The target is a zinc/iron-chelating domain-containing protein from bacteria, possibly one domain of a longer chain. The binder is a 66-residue minibinder with a proline-rich loop at its start and two helices after it. Every structure and every verdict on binding below is computed; none has been measured.

Target sequence: MNLLHKEGFTYFFDPAACATCGGRCCRGESGYIWVNRGEIDRIAAYLLMNPIDFIASSVRQVDNRLSLRERRAGEEAVCLFFDLRACKCRIYPVRPAQCREFPFWEHFRNNMEALVRECPGVRLFEPSPAS

Starting binder sequence: PPPPPPPPPPPYLAMTILDVLLDILADYIRAKLDNKDGKGGGMSEEELLEKIEKALRIIEDNLQAQ

Modelled complex:
């Protein structure tokens, strides 16, 4: 069992759960996936795209921040890069830090109800490292 | 039930479409100048101009959408 932990959080994360999750963190209500310049460069390079073209097609501005675009699938908002048929993120190896740090967000540190409901990989115990 | 909010970005890292496109264009121009001797296999002047024009169009569209 290869559980992840981050200092200051009372829960652990099992990334193996992502294989069967269906992408709950990538779909649902409209939201934002914040990106910075370095992430834009990395994702564009992964997709073999010029960064300007990537921005034009895939990035939107919200106030003074940049987010990946989303699309509508029925009544859900879905990350532009989430493949609903494969239930996989098309840019998983280079996904933004926000997606990489999930579920260890400050918002969830003292407010886990929604997180536990949305993420089947969250574990509420403290496993000790076995030798 | 509401979706989990994204983590708040640090305020110092705020960035607009204008900011990021200007940064990218500056990098392209810098790289072009560094490859002035023609040996780098880099972007042609025509390609650079096309990227500049596209970036300016995106900036203009974004400003008008505000």
């Amino acid at each position: 069992m290869n559980l992840l932990h981050k200092e200051g959080f009372t829960y652990f994360f099992d990334p193996a759960a992502c294989a069967t999750c269906g992408g709950r963190c990538c779909r649902g209500e409209s939201g934002y996936i914040w990106v910075n310049r370095g992430e834009i460069d990395r994702i564009a390079a992964y997709l073999l795209m010029n960064p300007i073209d990537f921005i034009a097609s895939s990035v939107r501005q919200v106030d003074n921040r940049l987010s990946l675009r989303e699309r509508r699938a029925g009544e859900e908002a879905v990350c532009l890069f989430f493949d609903l048929r494969a239930c996989k993120c098309r840019i998983y190896p280079v996904r933004p830090a926000q997606c990489r740090e999930f579920p260890f967000w400050e918002h969830f540190r003292n407010n886990m109800e929604a997180l536990v409901r949305e993420c089947p990989g969250v574990r509420l115990f403290e496993p000790s490292p076995a030798s | 039930p509401p979706p989990p909010p994204p983590p708040p970005p640090p305020p110092y890292l705020a960035m607009t479409i204008l900011d990021v496109l200007l940064d990218i264009l500056a990098d392209y121009i810098r790289a072009k100048l560094d490859n002035k001797d023609g040996k780098g296999g880099g972007m042609s002047e025509e390609e650079l101009l096309e990227k500049i024009e596209k970036a300016l169009r995106i900036i203009e569209d974004n400003l008008q959408a505000q």

The site on the target mixes greasy and polar surface. I52, I55 and L66 offer hydrophobic contact, with R37 beside them. Q61, N64 and N50 offer hydrogen bonds, D53 and E29 carry negative charge, and W34, W105 and H107 add aromatic surface. In the starting model, binder helix 1 lays V20, L21 and I24 against the hydrophobic patch, while D27 forms a salt bridge with target R37. Helix 2 adds K54, which pairs with target D53. The starting binder is the first reference, and each variant is compared with the reference of its moment.

## Variant 1: P7E, V20Q, Y28F, N62T

The variant carrying these four mutations is predicted to associate with the target far less readily than the reference, which stays in place. In the reference, loop residue P7 touches target Q98 and W105. On helix 1, V20 sits against R37, I55 and L66, and Y28 hydrogen-bonds to N50 and rests on I52. N62, on helix 2, only grazes Q61. The variant yields no pose reliable enough to read new contacts. Polar Q20 facing I55 and L66 is a plausible contributor, but the four mutations are not separated.

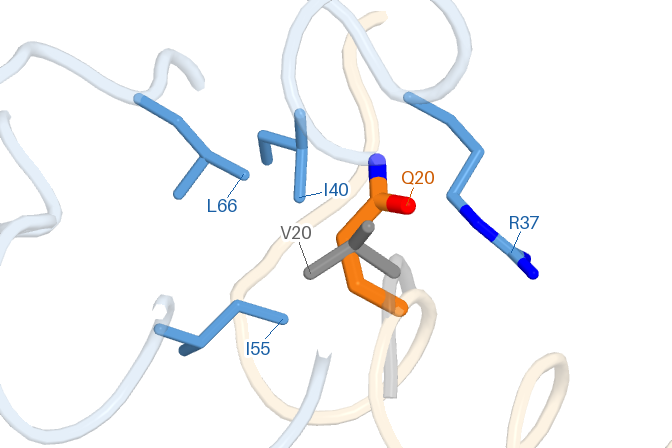
Close-up of V20Q near target residues R37, I40, I55 and L66, with the old side chain in gray, the new one in orange and the target's residues in blue. In every panel, a dashed line is a polar contact in that particular model; the text follows the consensus of the predictions, so the two can differ.

## Variant 2: P5A

Introducing P5A into the binder is predicted to keep its affinity for the target about the same, and the reference does not change. P5 lies in the opening loop and rests on target H107; the smaller A5 has no lasting contact there. Elsewhere, binder K51 gains contact with I52. The H107 contact appears dispensable in this model, perhaps because it is a small part of the interface.

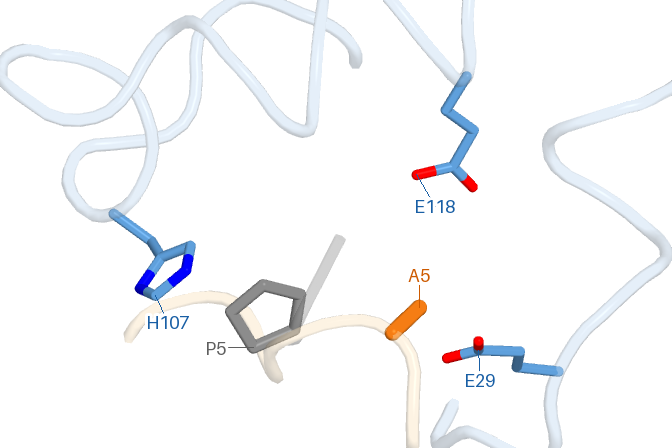
Close-up of P5A, with target residues E29, H107 and E118.

## Variant 3: P3Y, M15H, I24Q, I58K

The binder carrying these mutations is predicted to underperform the reference by a wide margin and is not carried forward. P3 has no steady partner beforehand. M15, in the loop before helix 1, covers target R37 and L66 and shares a backbone-to-backbone hydrogen bond with N64. I24 lies on R37 and I52, and I58, on helix 2, meets A56. No trustworthy pose emerges for the variant. Exchanging hydrophobic I24 and I58 for polar or charged side chains may cost contact, though no single mutation can be blamed.

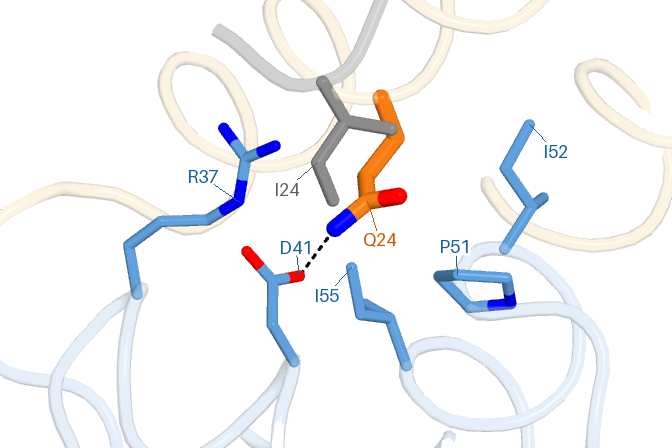
Close-up of I24Q, with target residues R37, D41, P51, I52 and I55.

## Variant 4: L18K

The target is predicted to associate more readily with the L18K variant than with the reference, so L18K is carried forward. Residue 18 is on helix 1 but has no steady target contact, either as leucine or as lysine. The contacts therefore do not explain the gain. A charged side chain may simply suit a position off the interface better than a greasy one.

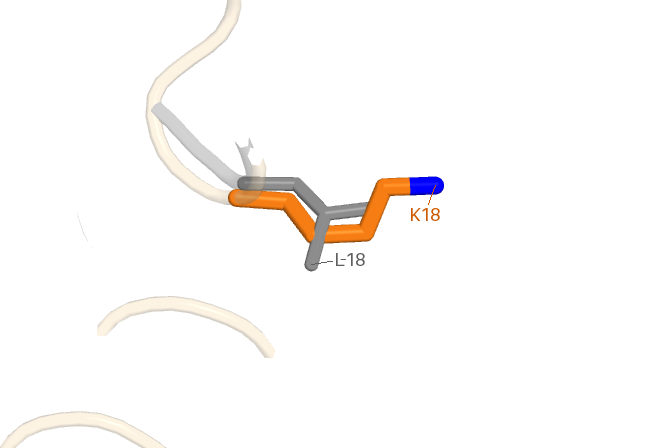
Close-up of L18K, where no target residue is close enough to be drawn.

## Variant 5: P3K, P4D, A14P, D23S

Introducing these four mutations is predicted to raise the binder's affinity for the target, and all four enter the reference. In the opening loop, K3 keeps the contact P3 had with target E29, while D4 gives up a faint touch on H107. P14, just before helix 1, holds N64 more loosely than A14 did. On helix 1, D23 only brushes R37, whereas S23 hydrogen-bonds to it. That new bond may help, as may positive K3 beside negative E29, but the gain belongs to the group.

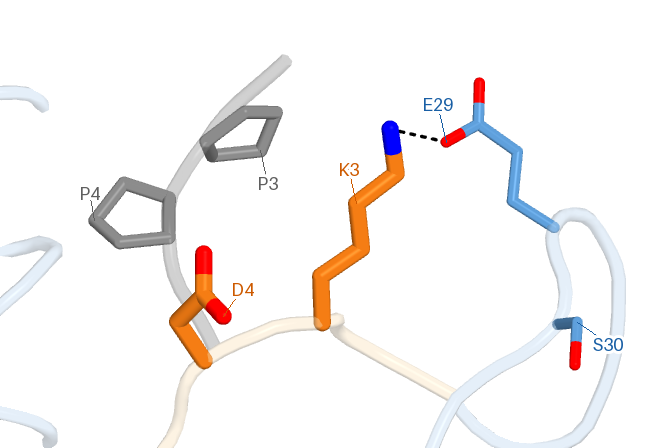
Close-up of P3K and P4D, with the old binder laid onto the new pose and target residues E29 and S30 shown.

## Variant 6: K3G, M15Y, I17E, L21I

This binder is predicted to fall far behind the reference, which is retained. Before the change, K3 rests on target E29, M15 covers R37 and L66, and L21 on helix 1 fills in against I52 and I55. I17, at the start of that helix, meets L66 with its side chain and hydrogen-bonds to Q61 through its backbone. The variant's pose is too uncertain to show what replaces these contacts. Charged E17 beside hydrophobic L66 is a reasonable suspect, but not an isolated one.

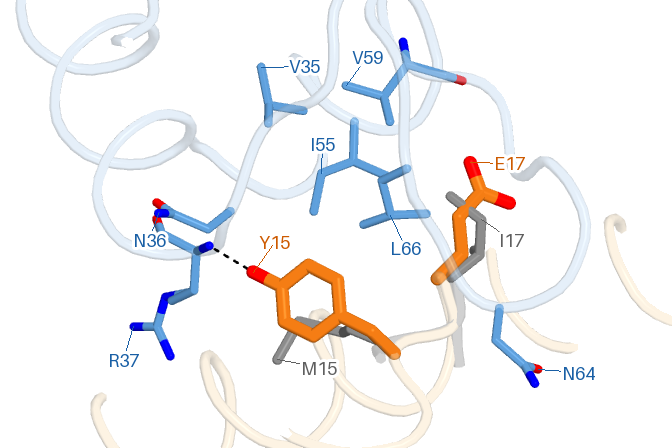
Close-up of M15Y and I17E, with target residues V35, N36, R37, I55, V59, N64 and L66.

## Variant 7: L21I, Y28L, K54D, A55V

With these mutations, the binder is predicted to associate with the target far less readily than the reference, and none is kept. On helix 1, I21 holds I55 but loses I52, and L28 loses the hydrogen bond to N50 and most of the contact with I52. On helix 2, V55 gains contact with I52, but D54 replaces a salt bridge to target D53 with a like charge. N62 also loses its hydrogen bond to Q61. Repulsion between D54 and D53 probably contributes, though the losses arrive together.

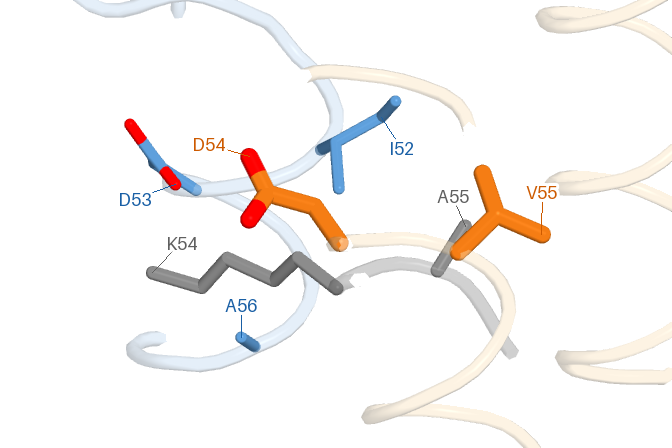
Close-up of K54D and A55V, with target residues I52, D53 and A56.

## Variant 8: T16N, S23W

Introducing T16N and S23W is predicted to lower affinity for the target greatly, and the reference stands. In the loop, N16 keeps T16's contact with Q61. On helix 1, W23 merely skims R37, where S23 had a hydrogen bond. M15 also comes away from R37 and L66. New contacts from I17 to I55 and A55 to I52, plus a K51 salt bridge with D53, do not make up for this in the prediction. Bulky W23 may disturb the surface around R37, but T16N is not ruled out.

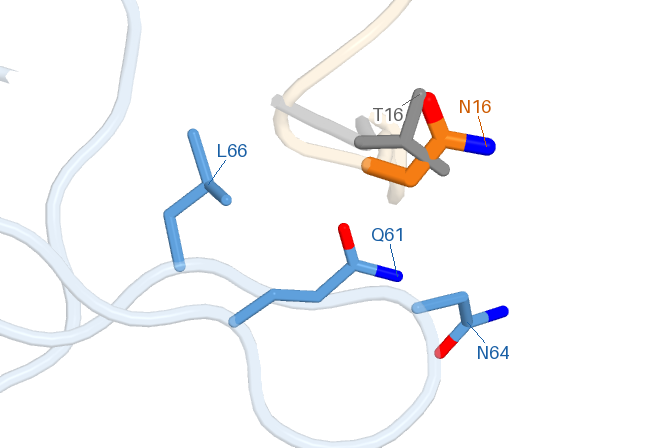
Close-up of T16N, with target residues Q61, N64 and L66.

## Variant 9: I17L

The binder carrying I17L is predicted to match the reference closely, and the reference is unchanged. At the start of helix 1, L17 keeps the backbone hydrogen bond to target Q61 and the contact with L66, and its side chain also reaches Q61. N62 gains contact with Q61 too. Isoleucine and leucine are similar in size and equally hydrophobic, which fits the near-tie.

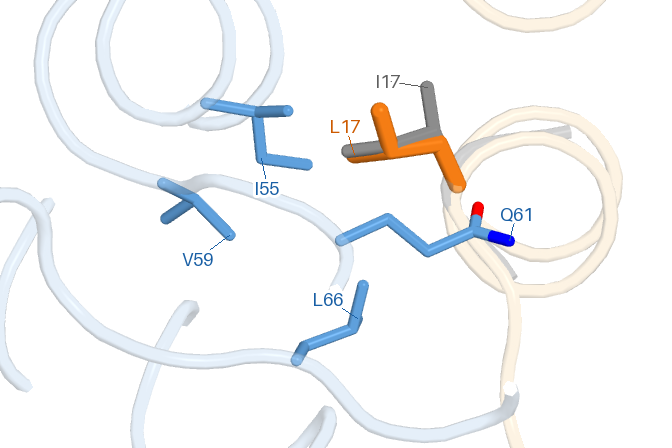
Close-up of I17L, with target residues I55, V59, Q61 and L66.

## Variant 10: T16I, Y28E

This variant is predicted to associate far less readily than the reference, so neither mutation is kept. I16 holds target Q61 and adds N64. On helix 1, E28 keeps nothing of Y28's hydrogen bond to N50 or its contact with I52. V20 leaves R37 and I55, and M15 trades R37 for N36, while I17 gains I55 and L25 gains I52. Charged E28 is a poor match for hydrophobic I52, a likely but unisolated part of the loss.

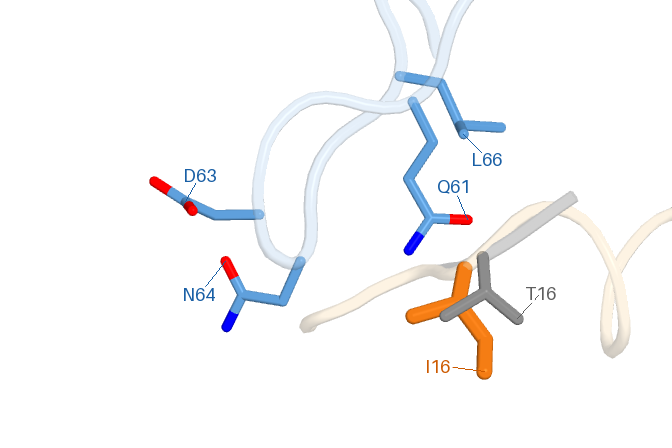
Close-up of T16I, with target residues Q61, D63, N64 and L66.

## Variant 11: V20K, I24T

Introducing V20K and I24T is predicted to lower affinity for the target sharply, leaving the reference as it was. Both residues are on helix 1: V20 faces R37, I55 and L66, and I24 faces R37, P51 and I52. The variant gives no dependable pose. Placing positive K20 near positive R37 may hurt, but I24T changes at the same time.

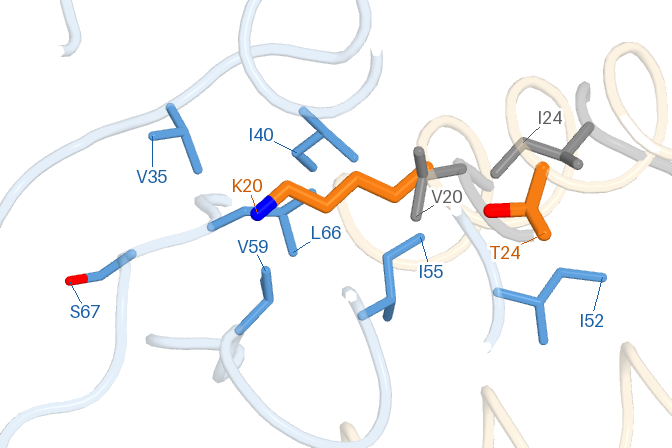
Close-up of I24T and V20K, with the variant laid onto the earlier design's pose and target residues V35, I40, I52, I55, V59, L66 and S67 shown.

## Variant 12: N62Y

The N62Y binder is predicted to perform about as well as the reference, which is not replaced. On helix 2, N62 hydrogen-bonds to target Q61; Y62 gives up that bond and lies against Q61 instead. In the opening loop, P1 meets C25 and P2 meets F108. The larger contact surface of tyrosine may offset the missing hydrogen bond.

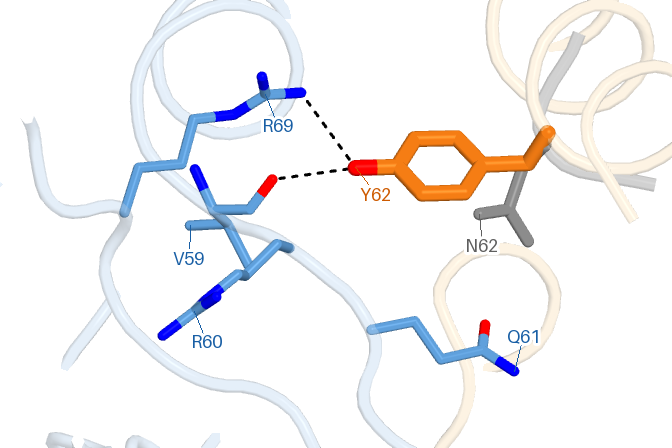
Close-up of N62Y, with target residues V59, R60, Q61 and R69.

## Variant 13: L21Y

The L21Y variant is predicted to associate with the target far less readily than the reference, and it is set aside. Y21 still touches I52 and I55 from helix 1, as L21 does. Around it, however, M15 loses R37, I24 loses P51 and K51 loses N50, while P5 gains H107 and F108 and P7 gains Q98. Tyrosine's extra bulk may unsettle its neighbours, since its own contacts survive.

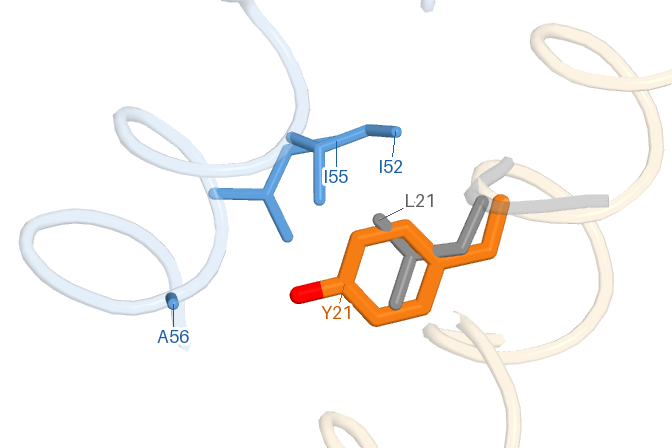
Close-up of L21Y, with target residues I52, I55 and A56.

## Variant 14: P14I, I24V

Introducing P14I and I24V is predicted to lower affinity for the target, plainly though not drastically, and the reference remains. I14 sits more firmly on N64 than P14 does, and V24 keeps contact with R37, P51 and I52. D4 gains H107, and S23 adds a backbone hydrogen bond to R37. These contacts do not explain the loss.

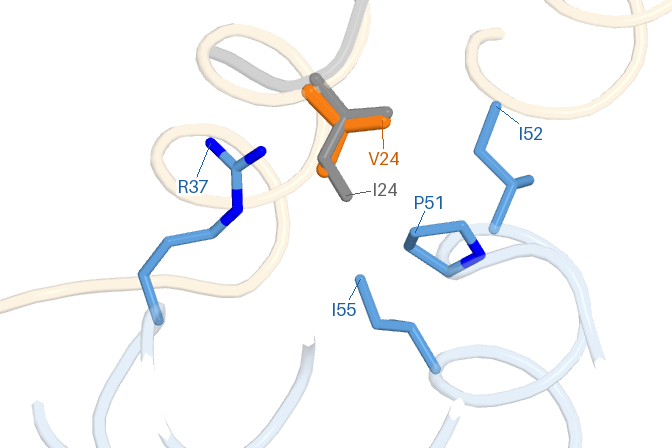
Close-up of I24V, with target residues R37, P51, I52 and I55.

## Variant 15: K51N, N62H

The binder carrying K51N and N62H is predicted to outperform the reference, and both mutations are carried forward. On helix 2, N51 stays against I52 and turns K51's contact with target N50 into a hydrogen bond. H62 keeps the hydrogen bond to Q61 and adds side-chain contact with it. A55 also reaches I52, while Y28 loses its hydrogen bond to N50. Polar side chains facing polar N50 and Q61 fit the gain, which the two mutations share.

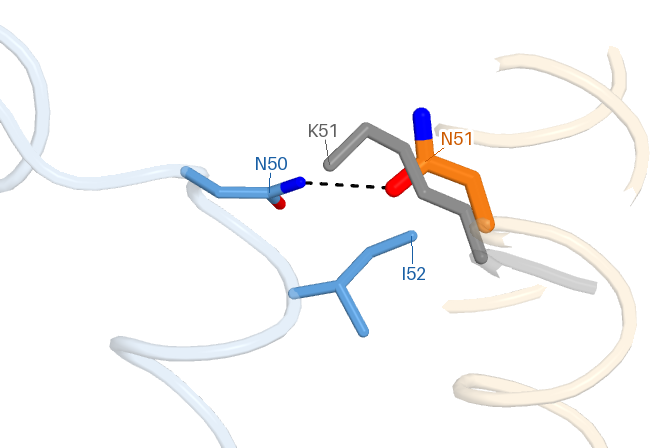
Close-up of K51N, with target residues N50 and I52.

## Variant 16: L21R

The L21R variant is predicted to associate far less readily than the reference, so L21 stays. R21 only grazes I52, I55 and A56, where leucine had settled contact with both isoleucines. N51 loses I52, I58 shifts from A56 to I52, and H62 loses its hydrogen bond to Q61, while I17 gains I55. A charged side chain is a poor fit for this hydrophobic patch.

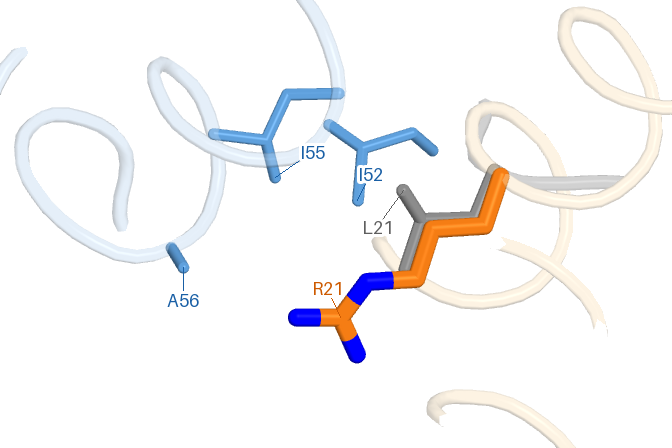
Close-up of L21R, with target residues I52, I55 and A56.

## The final design

The best design is the one reached with K51N and N62H. It also carries P3K, P4D, A14P, L18K and D23S, and is predicted to bind far better than the starting binder.

Final binder sequence: PPKDPPPPPPPYLPMTIKDVLLSILADYIRAKLDNKDGKGGGMSEEELLENIEKALRIIEDHLQAQ

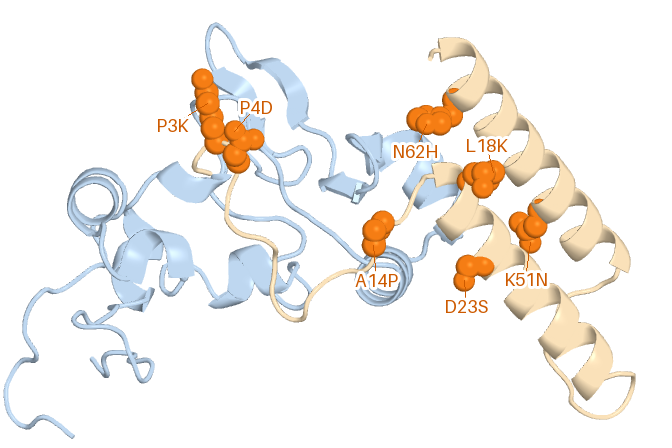
The whole final complex, with the target in pale blue, the binder in pale orange and the side chains that differ from the start shown as orange spheres.

## What this target wants from a binder

The predictions favor a hydrophobic face on helix 1, set against target I52, I55 and L66. Binder position 21 gives the clearest lesson: leucine is preferred, and tyrosine or arginine alone is very costly. Isoleucine there appears only in groups that fail. Position 17 accepts isoleucine or leucine. Keeping V20 and I24 is the safer choice, since every group that changes them does worse, though neither is tested alone.

Around that core, the predictions favor matched polar partners: serine at 23 and aspartate at 27 for target R37, lysine at 54 for D53, asparagine at 51 for N50, and histidine at 62 for Q61. Position 62 is forgiving, as asparagine and tyrosine serve about equally well there. Position 27 is never varied, so its salt bridge is only a sensible feature to keep. In the opening loop, lysine at 3 suits E29, while P5 can become alanine at little predicted cost.

What to avoid is charge against the isoleucine patch, negative charge beside D53, and bulk at positions 21 and, more tentatively, 23. Contacts alone are an incomplete guide: L18K helps without touching the target, and L21Y fails while keeping its own contacts.